# Redesigning a nanobody against Mal d 1, the major apple allergen

Target, Mal d 1: MGVFTRTDEYTSPIPPDRLFKALVLDAHILIPELMPEAVKSIDTLEGDGRAGSIKKINFAEGIQLKSVINRVDEVDEENFVYAYTLVEGEPLVVEKLEYITYKAKFEAASDGGSKNRLVSNYYTKGDIVLKEEEIKAGREKALGMYRVVETYLLQNPDAYA

Starting nanobody: QVQLVESGGGLVQAGGSLRLSCTASGYTFFNYLLAWYRQAPGKERELVAAIWNIGFMIYADSVKGRFTISRDNTKNTVSLQMDSLKPEDTAVYYCNARGPPVRKPKPKRFWGQGTQVTVSS

Folding the sequences together gives this model.
């Protein structure tokens, strides 16, 4: 089993506490409300949303992926760290990967906004070697969802303030 | 008031292409989600493709790789390029504009009157 690591960095004018509240703490309510065309619901199957919890993301009908199952690994409200593992539902996980781990950290930037970092680890089955093209679509989708939430926060200055 | 007007529908043979266009008047939708839906006889209306102002796009699984959504905010237009058409794509296609991402109240939605696409085998 090998591991394939990618780091994505994004800047935002939104401060890290607002992003963390929107993208992590309230995401199960906010994201289906902002993007019903993509996400039908986010359900907590086990736990209270903290480390050890199991969450199911149900996508809108007819969209390529029906659902994914995530296990929450870390929720650090002091340092704005959110880590989770995608354990089921992603076709790449069925065919080539054991699982994918994600760790997001939201940091203050000197201009009053944030510098945000996402580390993704793709744990391969056997001696499989991943290609960039195989993970490109998922990374673009994650960025797109992040930017939709950012747009909401920009247009609603009091949200999660 | 606000009107969404679709064009570009018609009859085409399987494997062919069509380009749908939708132009908004009476309002500027630059920050709206723009989308195409379709409804085949006896079926519910379903999302075909959507494009957010920031360029994020989603596609129904049944059309991915064959259809391409795009928008031109300067012309207040959303388009759907439909390639490799199949008889299963036969439907009335509707342009839709959904208000900016807000929680409450629910954003406004506007619908066009629809344009027929018929794909013959």
């Amino acid at each position: 089993m090998g591991v394939f690591t990618r780091t994505d960095e994004y800047t935002s004018p939104i401060p890290p506490d607002r992003l963390f509240k929107a993208l992590v703490l309230d995401a199960h309510i906010l994201i289906p409300e902002l993007m019903p065309e993509a996400v039908k619901s986010i359900d907590t199957l086990e736990g209270d949303g903290r480390a050890g919890s199991i969450k199911k993301i149900n996508f809108a009908e007819g969209i390529q992926l029906k659902s994914v199952i995530n296990r929450v690994d870390e929720v650090d409200e002091e340092n704005f760290v959110y880590a989770y593992t995608l354990v089921e539902g992603e076709p790449l996980v069925v065919e080539k990967l054991e699982y994918i781990t994600y760790k997001a950290k939201f940091e203050a930037a000197s201009d009053g906004g944030s510098k945000n970092r996402l580390v993704s680890n793709y744990y391969t089955k056997g001696d499989i070697v991943l290609k960039e093209e195989e993970i490109k679509a998922g990374r673009e989708k994650a960025l797109g969802m992040y930017r939709v939430v950012e747009t909401y926060l920009l247009q609603n200055p009091d949200a999660y303030a | 008031q606000v009107q969404l007007v679709e064009s570009g529908g018609g009859l085409v043979q399987a494997g062919g292409s069509l380009r749908l266009s939708c132009t908004a008047s009476g309002y500027t939708f630059f920050n709206y989600l723009l989308a195409w839906y379709r409804q085949a006889p006896g079926k519910e209306r379903e999302l075909v493709a959507a494009i957010w102002n920031i360029g994020f796009m989603i596609y129904a699984d049944s059309v991915k790789g064959r259809f391409t959504i795009s928008r031109d905010n300067t012309k207040n237009t959303v388009s759907l390029q439909m390639d490799s058409l199949k008889p299963e794509d036969t439907a009335v296609y509707y342009c839709n504009a959904r208000g900016p991402p807000v929680r409450k109240p629910k954003p406004k939605r506007f619908w066009g009157q629809g344009t027929q696409v018929t794909v013959s085998s």

Every structure and every effect on binding described here was computed, not measured at the bench. Residues are numbered sequentially along each chain as shown.

## Trp52→Phe + Tyr59→Leu

The starting nanobody was the first current lead. Both mutations fell in its CDR2. Trp52 packed on the target's Met35 and Val148, while Tyr59 only grazed the target's Ile63.

Trp52→Phe + Tyr59→Leu, applied to this binder, was predicted to yield a binder of the target equivalent to the current lead. Phe52 packed on the same two target residues, and Leu59 still grazed Ile63. Nearby, the binder's Phe56 lost its packing on Met35. The likely reason for the small effect is that one flat, nonpolar ring replaced another. The starting nanobody remained the current lead.

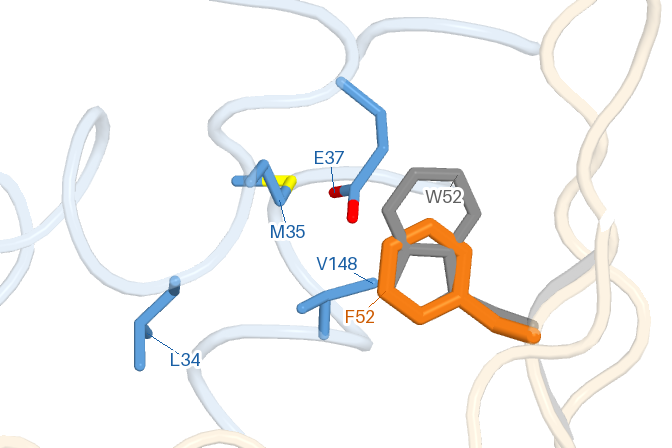
Close-up of Trp52→Phe, with the old side chain in gray, the new one in orange and the target's Leu34, Met35, Glu37 and Val148 in blue. The close-ups each come from a single predicted structure, whose polar contacts are dashed; the text counts only contacts that most of the models share.

## Phe30→Gly + Ile54→Val

Phe30, in CDR1, had no lasting contact with the target. Ile54, in CDR2, packed on the target's Arg147 and Val148.

With Phe30→Gly + Ile54→Val introduced, the predicted verdict for binding was improvement. Gly30 still had no lasting contact. Val54 kept only Arg147, but the binder's Phe56 now packed on Val148. Pro101, in CDR3, gave up its packing on the target's Leu34. These modest exchanges do not explain the gain, nor do they show which mutation mattered. This mutant became the current lead.

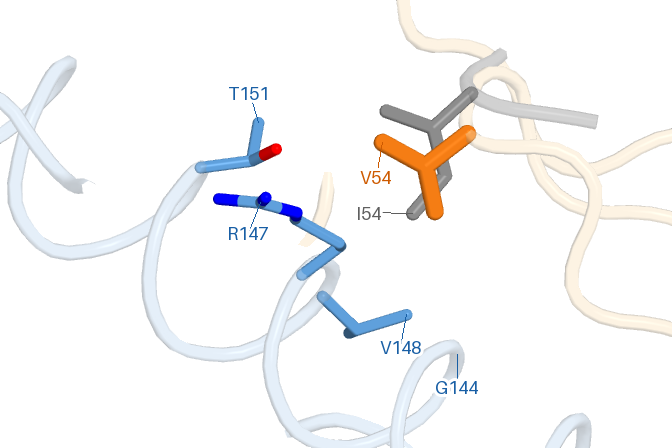
Close-up of Ile54→Val beside the target's Gly144, Arg147, Val148 and Thr151.

## Asn31→Tyr + Ile58→His + Arg103→Trp

Asn31, in CDR1, lightly touched the target's Thr151 and Gln155. Ile58, in CDR2, packed on Glu37, Ala38 and Ile63. Arg103, in CDR3, made salt bridges with the target's Asp26 and Glu33 and a hydrogen bond to Tyr160, and also packed on Leu30, Glu33 and Tyr152.

In the presence of Asn31→Tyr + Ile58→His + Arg103→Trp, binding to the target was predicted to be greatly diminished. The model gave no trustworthy placement, so new contacts cannot be described. One plausible contributor is His58, a more polar side chain set against nonpolar Ala38 and Ile63, but the three mutations were not separated. The current lead was unchanged.

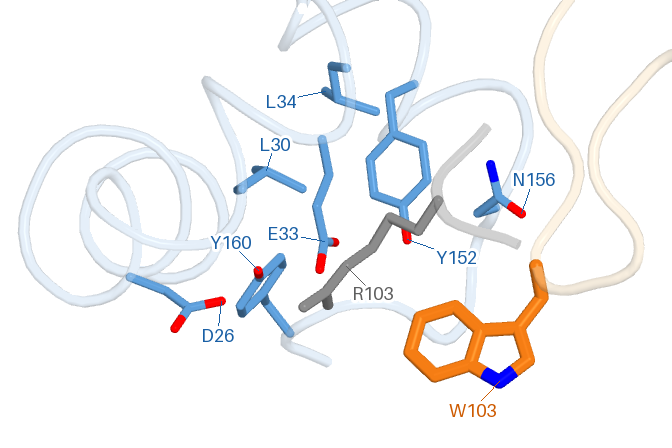
Close-up of Arg103→Trp laid onto the earlier design's pose, with the target's Asp26, Leu30, Glu33, Leu34, Tyr152, Asn156 and Tyr160.

## Tyr59→His + Arg98→Ser + Pro101→Tyr

Tyr59 grazed the target's Ile63. Arg98, in CDR3, made a salt bridge with Glu37 and hydrogen-bonded to the backbone of Leu34. Pro101 had only light contact with Leu34, Tyr152 and Gln155.

When Tyr59→His + Arg98→Ser + Pro101→Tyr was introduced into the current lead, predicted binding declined sharply. Tyr101 packed on Leu34, and His59 still grazed Ile63. Elsewhere in the binder, Asn31 packed on Gln155, Trp52 hydrogen-bonded to the backbone of Leu34 and Val54 packed on Val148, while Arg103 lost Leu30. Ser98 merely brushed Glu37. The likely cost was the lost salt bridge, since serine carries no charge to pair with Glu37. The current lead stayed in place.

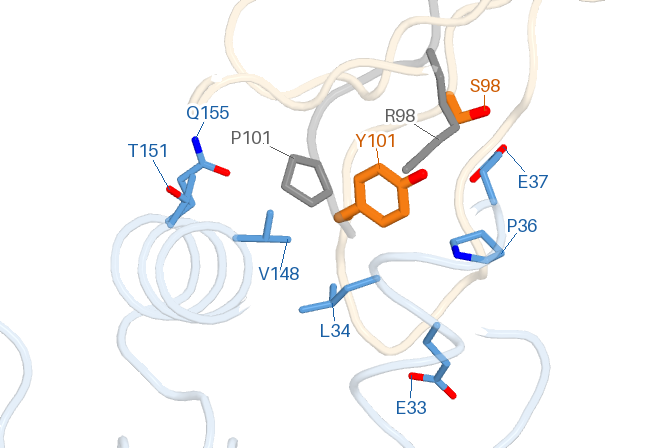
Close-up of Arg98→Ser and Pro101→Tyr, with the target's Glu33, Leu34, Pro36, Glu37, Val148, Thr151 and Gln155.

## Val54→Ser + Val102→Tyr + Arg103→Thr

Val54 packed on the target's Arg147. Val102, in CDR3, lightly touched Glu33, Leu34 and Tyr152. Its neighbor Arg103 held the salt bridges with Asp26 and Glu33, the hydrogen bond to Tyr160, and packing on Leu30, Glu33 and Tyr152.

Val54→Ser + Val102→Tyr + Arg103→Thr, applied to this binder, was predicted to yield a looser binder of the target. There were local gains: Tyr102 packed on Tyr152 and Asn156 and hydrogen-bonded to Gln155, Ser54 packed on Arg147 and Val148, and the binder's Pro101 packed on Glu33 and Leu34. Thr103, however, held no lasting contact. Perhaps the short threonine left too much of Arg103's work undone. The lead did not change.

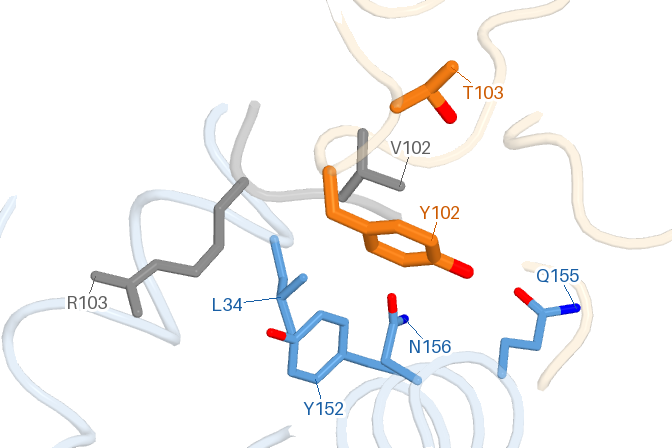
Close-up of Val102→Tyr and Arg103→Thr, with the old binder laid onto the new pose, beside the target's Leu34, Tyr152, Gln155 and Asn156.

## Asn31→Leu + Val54→Thr

Asn31 lightly touched Thr151 and Gln155 on the target, and Val54 packed on the target's Arg147.

With Asn31→Leu + Val54→Thr introduced, the predicted verdict for binding was impairment. Leu31 kept no lasting contact, whereas Thr54 packed on Val148 and Thr151. In the binder, Tyr32 gained a hydrogen bond to the backbone of Leu34, Trp52 packed on Glu37 and Arg98 packed on Pro36. Against that, Arg103 lost its salt bridge with Asp26 and its packing on Leu30 and Tyr152. A nonpolar leucine was probably a poor match for the polar side chains of Thr151 and Gln155. The current lead was kept.

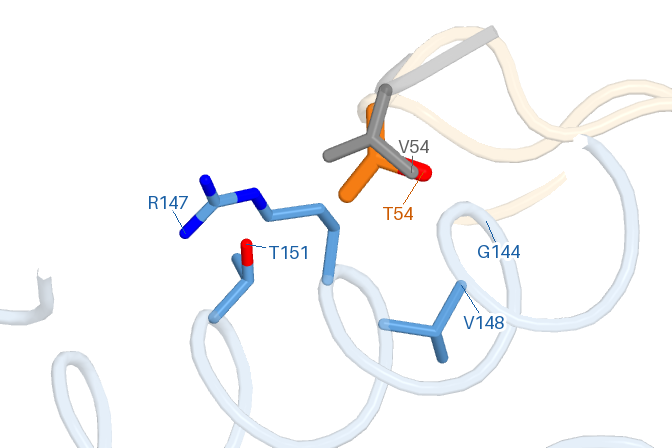
Close-up of Val54→Thr beside the target's Gly144, Arg147, Val148 and Thr151.

## Asn31→Leu + Trp52→Leu + Val54→Trp

In the current lead, Asn31 lightly touched Thr151 and Gln155, Trp52 packed on Met35 and Val148, and Val54 packed on Arg147.

In the presence of Asn31→Leu + Trp52→Leu + Val54→Trp, binding to the target was predicted to be greatly diminished. Again there was no reliable placement from which to read contacts. Tryptophan is far larger than valine, so crowding at position 54 is a possible reason, though the other two mutations may have contributed. The current lead carried on unaltered.

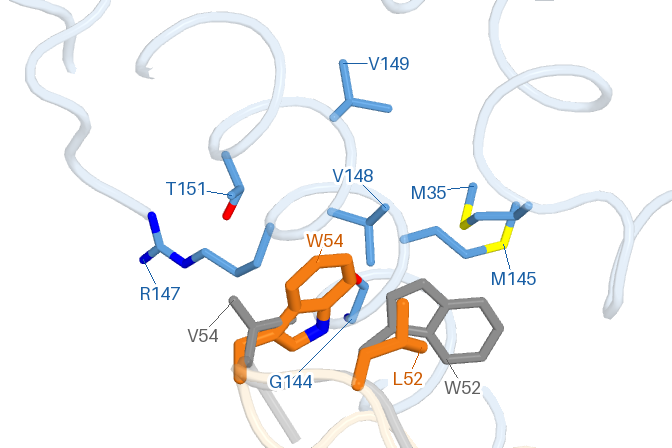
Close-up of Trp52→Leu and Val54→Trp laid onto the earlier design's pose, with the target's Met35, Gly144, Met145, Arg147, Val148, Val149 and Thr151.

## Pro100→Thr + Pro101→Asp + Pro105→Gly

All three prolines sat in CDR3. Pro100 grazed the target's Gln155, Pro101 grazed Leu34, Tyr152 and Gln155, and Pro105 had no lasting contact.

When Pro100→Thr + Pro101→Asp + Pro105→Gly was introduced into the current lead, predicted binding improved. The new side chains did little directly: Thr100 grazed Leu34, Tyr152 and Gln155, Asp101 grazed Tyr152 and Asn156, and Gly105 touched nothing lasting. The clearer gains came from neighbors. The binder's Val102 now packed on Glu33 and Leu34, and Val54 packed on Val148, although Arg103 lost Leu30. Proline is rigid, so removing three may have let the loop settle better. This mutant became the current lead.

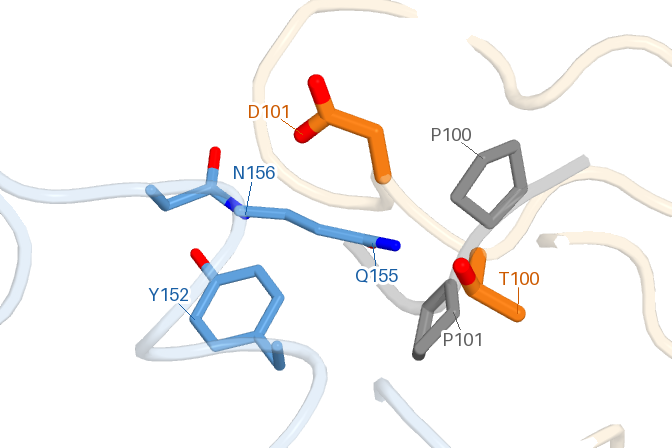
Close-up of Pro100→Thr and Pro101→Asp, with the old binder laid onto the new pose, beside the target's Tyr152, Gln155 and Asn156.

## Val54→Trp + Ile58→Val + Arg109→His

Val54 now packed on Arg147 and Val148, and Ile58 on Glu37 and Ala38. Arg109, in CDR3, made a salt bridge with the target's Glu37.

Val54→Trp + Ile58→Val + Arg109→His, applied to this binder, was predicted to yield a much looser binder of the target. Trp54 packed on the same two residues as before, and Val58 only grazed Glu37, Ala38 and Ile63. His109 had no lasting contact. The binder's Thr100 gained a hydrogen bond to Gln155, but Phe56 lost Met145 and Val148. Loss of the Arg109 salt bridge is a likely part of the cost. The lead was not replaced.

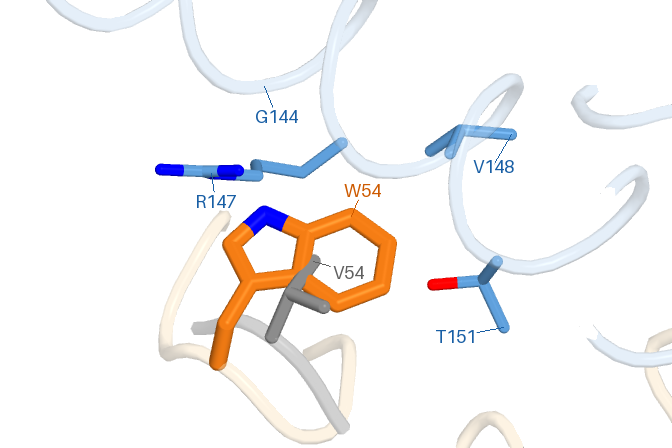
Close-up of Val54→Trp beside the target's Gly144, Arg147, Val148 and Thr151.

## Trp52→Asp + Asp101→Tyr + Arg103→Asn

Trp52 packed on Met35 and Val148. Asp101 grazed Tyr152 and Asn156. Arg103 made salt bridges with the target's Asp26 and Glu33 and a hydrogen bond to Tyr160.

With Trp52→Asp + Asp101→Tyr + Arg103→Asn introduced, the predicted verdict for binding was severe impairment. The model could not place this mutant with any certainty. A plausible reason is Asp52, which would set a small, charged side chain against nonpolar Met35 and Val148. The current lead remained.

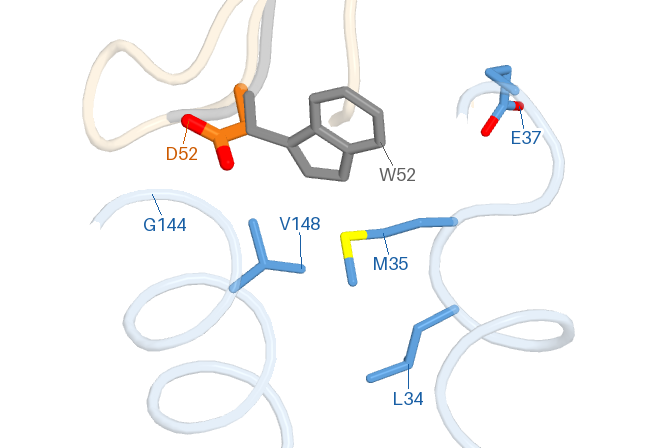
Close-up of Trp52→Asp laid onto the earlier design's pose, with the target's Leu34, Met35, Glu37, Gly144 and Val148.

## Ile58→Val + Arg98→Gly + Arg103→Lys

Ile58 packed on Glu37 and Ala38. Arg98 held its salt bridge with Glu37 and its hydrogen bond to the backbone of Leu34, while Arg103 held its links to Asp26, Glu33 and Tyr160.

In the presence of Ile58→Val + Arg98→Gly + Arg103→Lys, binding to the target was predicted to be diminished. The whole pose shifted. Val58 kept Ala38, Gly98 had no lasting contact, and Lys103 only grazed Asn156. The binder's Tyr32 packed on Leu34 and Val148, and its Tyr37 hydrogen-bonded to Glu37. Val102 lost Glu33 and Leu34, and Lys104 lost a hydrogen bond to Asn156. Glycine has no side chain with which to replace Arg98's links, a likely source of harm. The lead stood.

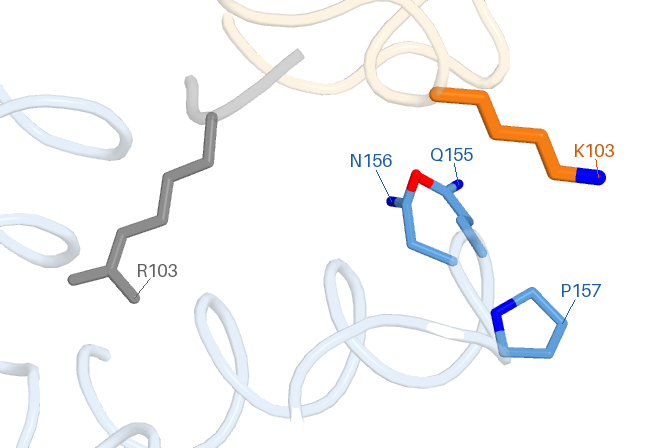
Close-up of Arg103→Lys, with the old binder laid onto the new pose, beside the target's Gln155, Asn156 and Pro157.

## Tyr59→Asn + Arg103→Pro

Tyr59 grazed Ile63, and Arg103 made its salt bridges with Asp26 and Glu33 and its hydrogen bond to Tyr160.

When Tyr59→Asn + Arg103→Pro was introduced into the current lead, predicted binding declined. Asn59 still grazed Ile63, while Pro103 packed on Tyr152. Proline's side chain can form neither salt bridges nor hydrogen bonds, so that packing may have been thin compensation. The current lead held its place.

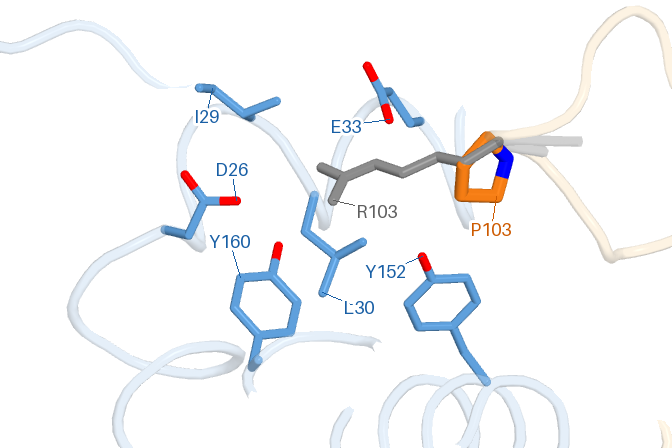
Close-up of Arg103→Pro beside the target's Asp26, Ile29, Leu30, Glu33, Tyr152 and Tyr160.

## Asn31→Leu + Phe56→Val + Arg103→Tyr

Asn31 now hydrogen-bonded to the target's Gln155. Phe56, in CDR2, packed on Met35, Ala38, Lys141, Gly144, Met145 and Val148. Arg103 kept its links to Asp26, Glu33 and Tyr160.

Asn31→Leu + Phe56→Val + Arg103→Tyr, applied to this binder, was predicted to yield a much looser binder of the target. No dependable pose emerged. Valine is much smaller than phenylalanine and probably could not cover so broad a patch, though the companion mutations cloud the matter. The lead was retained.

## Asp101→Ser + Arg103→Ser + Lys104→Thr

These were three CDR3 positions. Asp101 grazed Tyr152 and Asn156, Arg103 bound Asp26, Glu33 and Tyr160, and Lys104 hydrogen-bonded to Asn156.

With Asp101→Ser + Arg103→Ser + Lys104→Thr introduced, the predicted verdict for binding was impairment. None of the three new side chains kept a lasting contact; the one gain was the binder's Arg98 packing on Pro36. Serine and threonine are short and uncharged, so they probably could not take over the lost links. The current lead was unchanged.

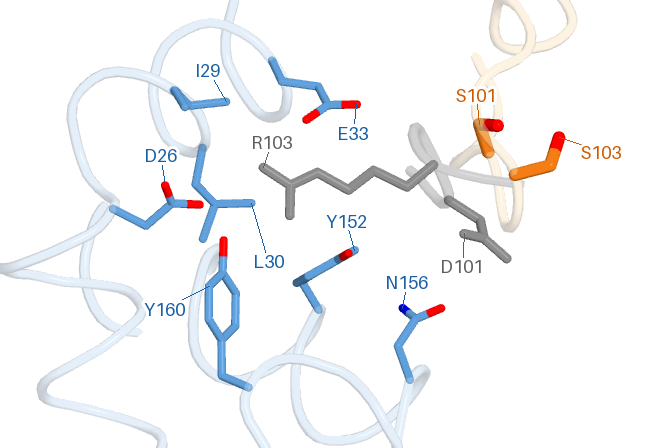
Close-up of Asp101→Ser and Arg103→Ser beside the target's Asp26, Ile29, Leu30, Glu33, Tyr152, Asn156 and Tyr160.

## Phe56→Ala + Tyr59→Leu + Thr100→Pro

Phe56 packed on its six target residues, from Met35 and Ala38 across to Lys141, Gly144, Met145 and Val148. Tyr59 grazed Ile63, and Thr100 grazed Leu34, Tyr152 and Gln155.

In the presence of Phe56→Ala + Tyr59→Leu + Thr100→Pro, binding to the target was predicted to be greatly diminished. Ala56 packed on Gly144 alone, Leu59 still grazed Ile63 and Pro100 grazed only Gln155. The binder's Lys64 also came close to the target's Lys141, a pairing of like charges. The likeliest reason is that alanine is too small to fill Phe56's place. The lead remained as it was.

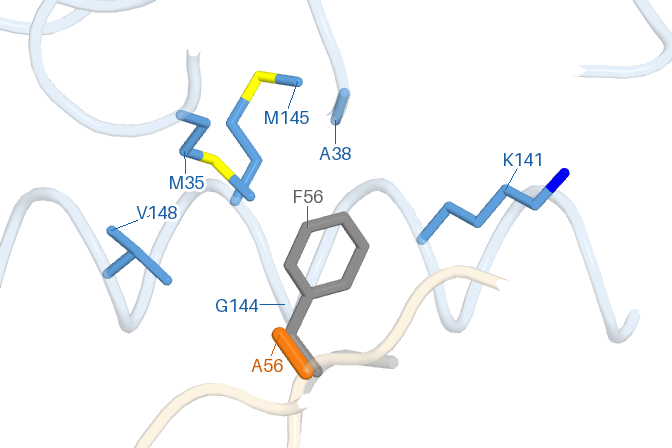
Close-up of Phe56→Ala beside the target's Met35, Ala38, Lys141, Gly144, Met145 and Val148.

## Leu33→Val + Ile58→Val + Arg103→Gln

Leu33, in CDR1, packed on Glu37. Ile58 packed on Glu37 and Ala38, and Arg103 made its salt bridges with Asp26 and Glu33 and its hydrogen bond to Tyr160.

When Leu33→Val + Ile58→Val + Arg103→Gln was introduced into the current lead, predicted binding improved. Val33 only grazed Glu37, Val58 kept both its partners, and Gln103 packed on Asn156. The binder's Ala50 and Trp52 gained packing on Glu37, and Arg98 on Pro36, while Lys104 lost its hydrogen bond to Asn156. Perhaps the tighter grouping around Glu37 outweighed the lost salt bridges, but the three mutations were not tested apart. This mutant became the current lead.

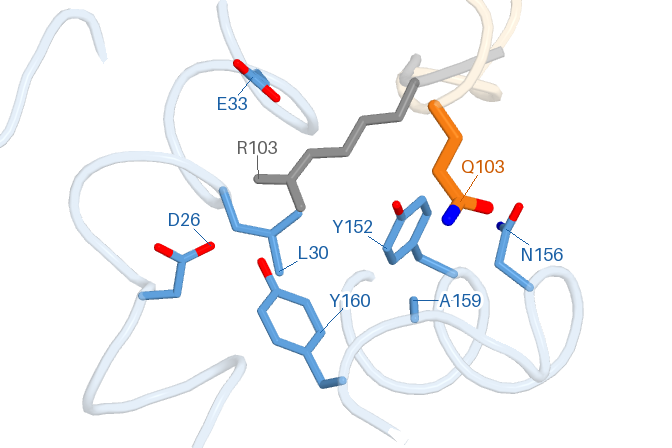
Close-up of Arg103→Gln beside the target's Asp26, Leu30, Glu33, Tyr152, Asn156, Ala159 and Tyr160.

## Ala50→Arg + Asp101→Arg

Ala50, in CDR2, packed on Glu37, and Asp101 grazed Asn156.

Ala50→Arg + Asp101→Arg, applied to this binder, was predicted to yield a much looser binder of the target. The modelled pose was too uncertain to interpret. Arginine's charge is opposite to that of Glu37, but its side chain is far larger than alanine's, so crowding at position 50 may be to blame. The current lead stayed.

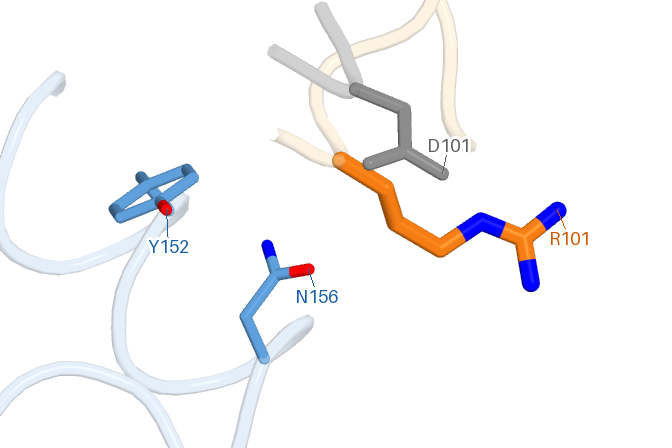
Close-up of Asp101→Arg beside the target's Tyr152 and Asn156.

## Phe56→Pro + Val102→Ile

Phe56 packed on Met35, Ala38, Lys141, Gly144 and Met145. Val102 packed on Glu33, Leu34 and Tyr152.

With Phe56→Pro + Val102→Ile introduced, the predicted verdict for binding was impairment. Pro56 kept only Met35 and Gly144, whereas Ile102 kept all three of its partners. The binder's Arg98 gained packing on Glu37, and Asn31 lost its packing on Gln155. Proline is smaller than phenylalanine and lacks its aromatic ring, which probably explains the reduced coverage. The lead was not displaced.

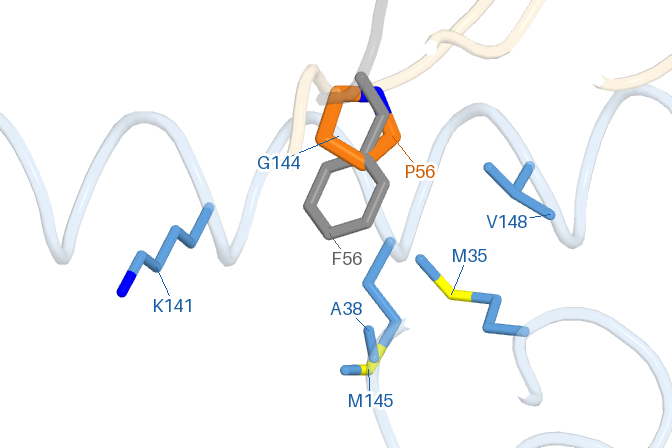
Close-up of Phe56→Pro beside the target's Met35, Ala38, Lys141, Gly144, Met145 and Val148.

## The best design

The best design overall was the Leu33→Val + Ile58→Val + Arg103→Gln mutant, which also carried Phe30→Gly, Ile54→Val, Pro100→Thr, Pro101→Asp and Pro105→Gly. Its predicted binding was far better than that of the starting nanobody.

Final nanobody: QVQLVESGGGLVQAGGSLRLSCTASGYTFGNYVLAWYRQAPGKERELVAAIWNVGFMVYADSVKGRFTISRDNTKNTVSLQMDSLKPEDTAVYYCNARGTDVQKGKPKRFWGQGTQVTVSS

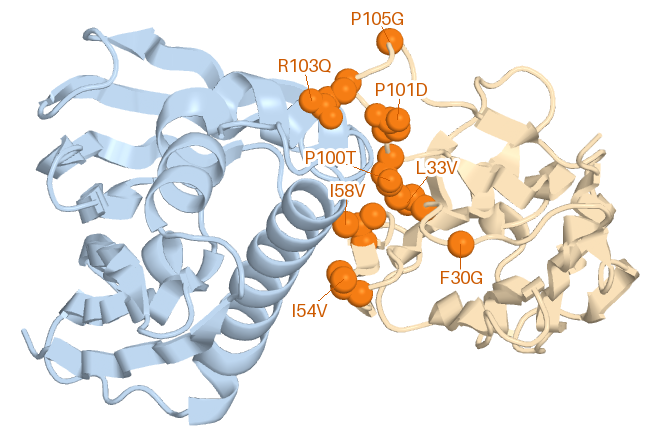
The whole final complex, with the target in pale blue, the binder in pale orange and the side chains that differ from the start shown as orange spheres.

## What this target wants from a binder

The predictions favor a broad aromatic side chain at position 56, where phenylalanine covers Met35, Ala38, Lys141, Gly144 and Met145. Valine, alanine and proline all fell short there, each alongside other mutations. Position 52 also favors an aromatic ring against Met35 and Val148: tryptophan served, and phenylalanine was tolerated, while leucine and aspartate appeared only in failing combinations.

Glu37 is the charged anchor. The predictions favor keeping Arg98 and Arg109 to pair with it, since every mutant that lost either one was predicted to bind less well. Around them, small nonpolar side chains suit the site: alanine at 50, valine at 54 and 58, and valine or probably isoleucine at 102. Arginine at 50, tryptophan at 54 and histidine at 58 are best avoided, though none was tested alone.

At position 31, asparagine suits the polar Gln155, and no mutant with leucine or tyrosine there did well. Position 103 is subtler. Arginine's salt bridges looked valuable, yet glutamine, packed on Asn156, belongs to the best design, while the seven other replacements all came in losing sets. A salt bridge there is therefore not essential. In the nearby loop, the predictions favor threonine, aspartate and glycine over prolines at 100, 101 and 105, although which of these changes helps is unresolved.

One flaw remains: the binder's Lys64 sits close to the target's Lys141, and like charges repel. A neutral or acidic side chain at 64 would be a reasonable next mutation to test.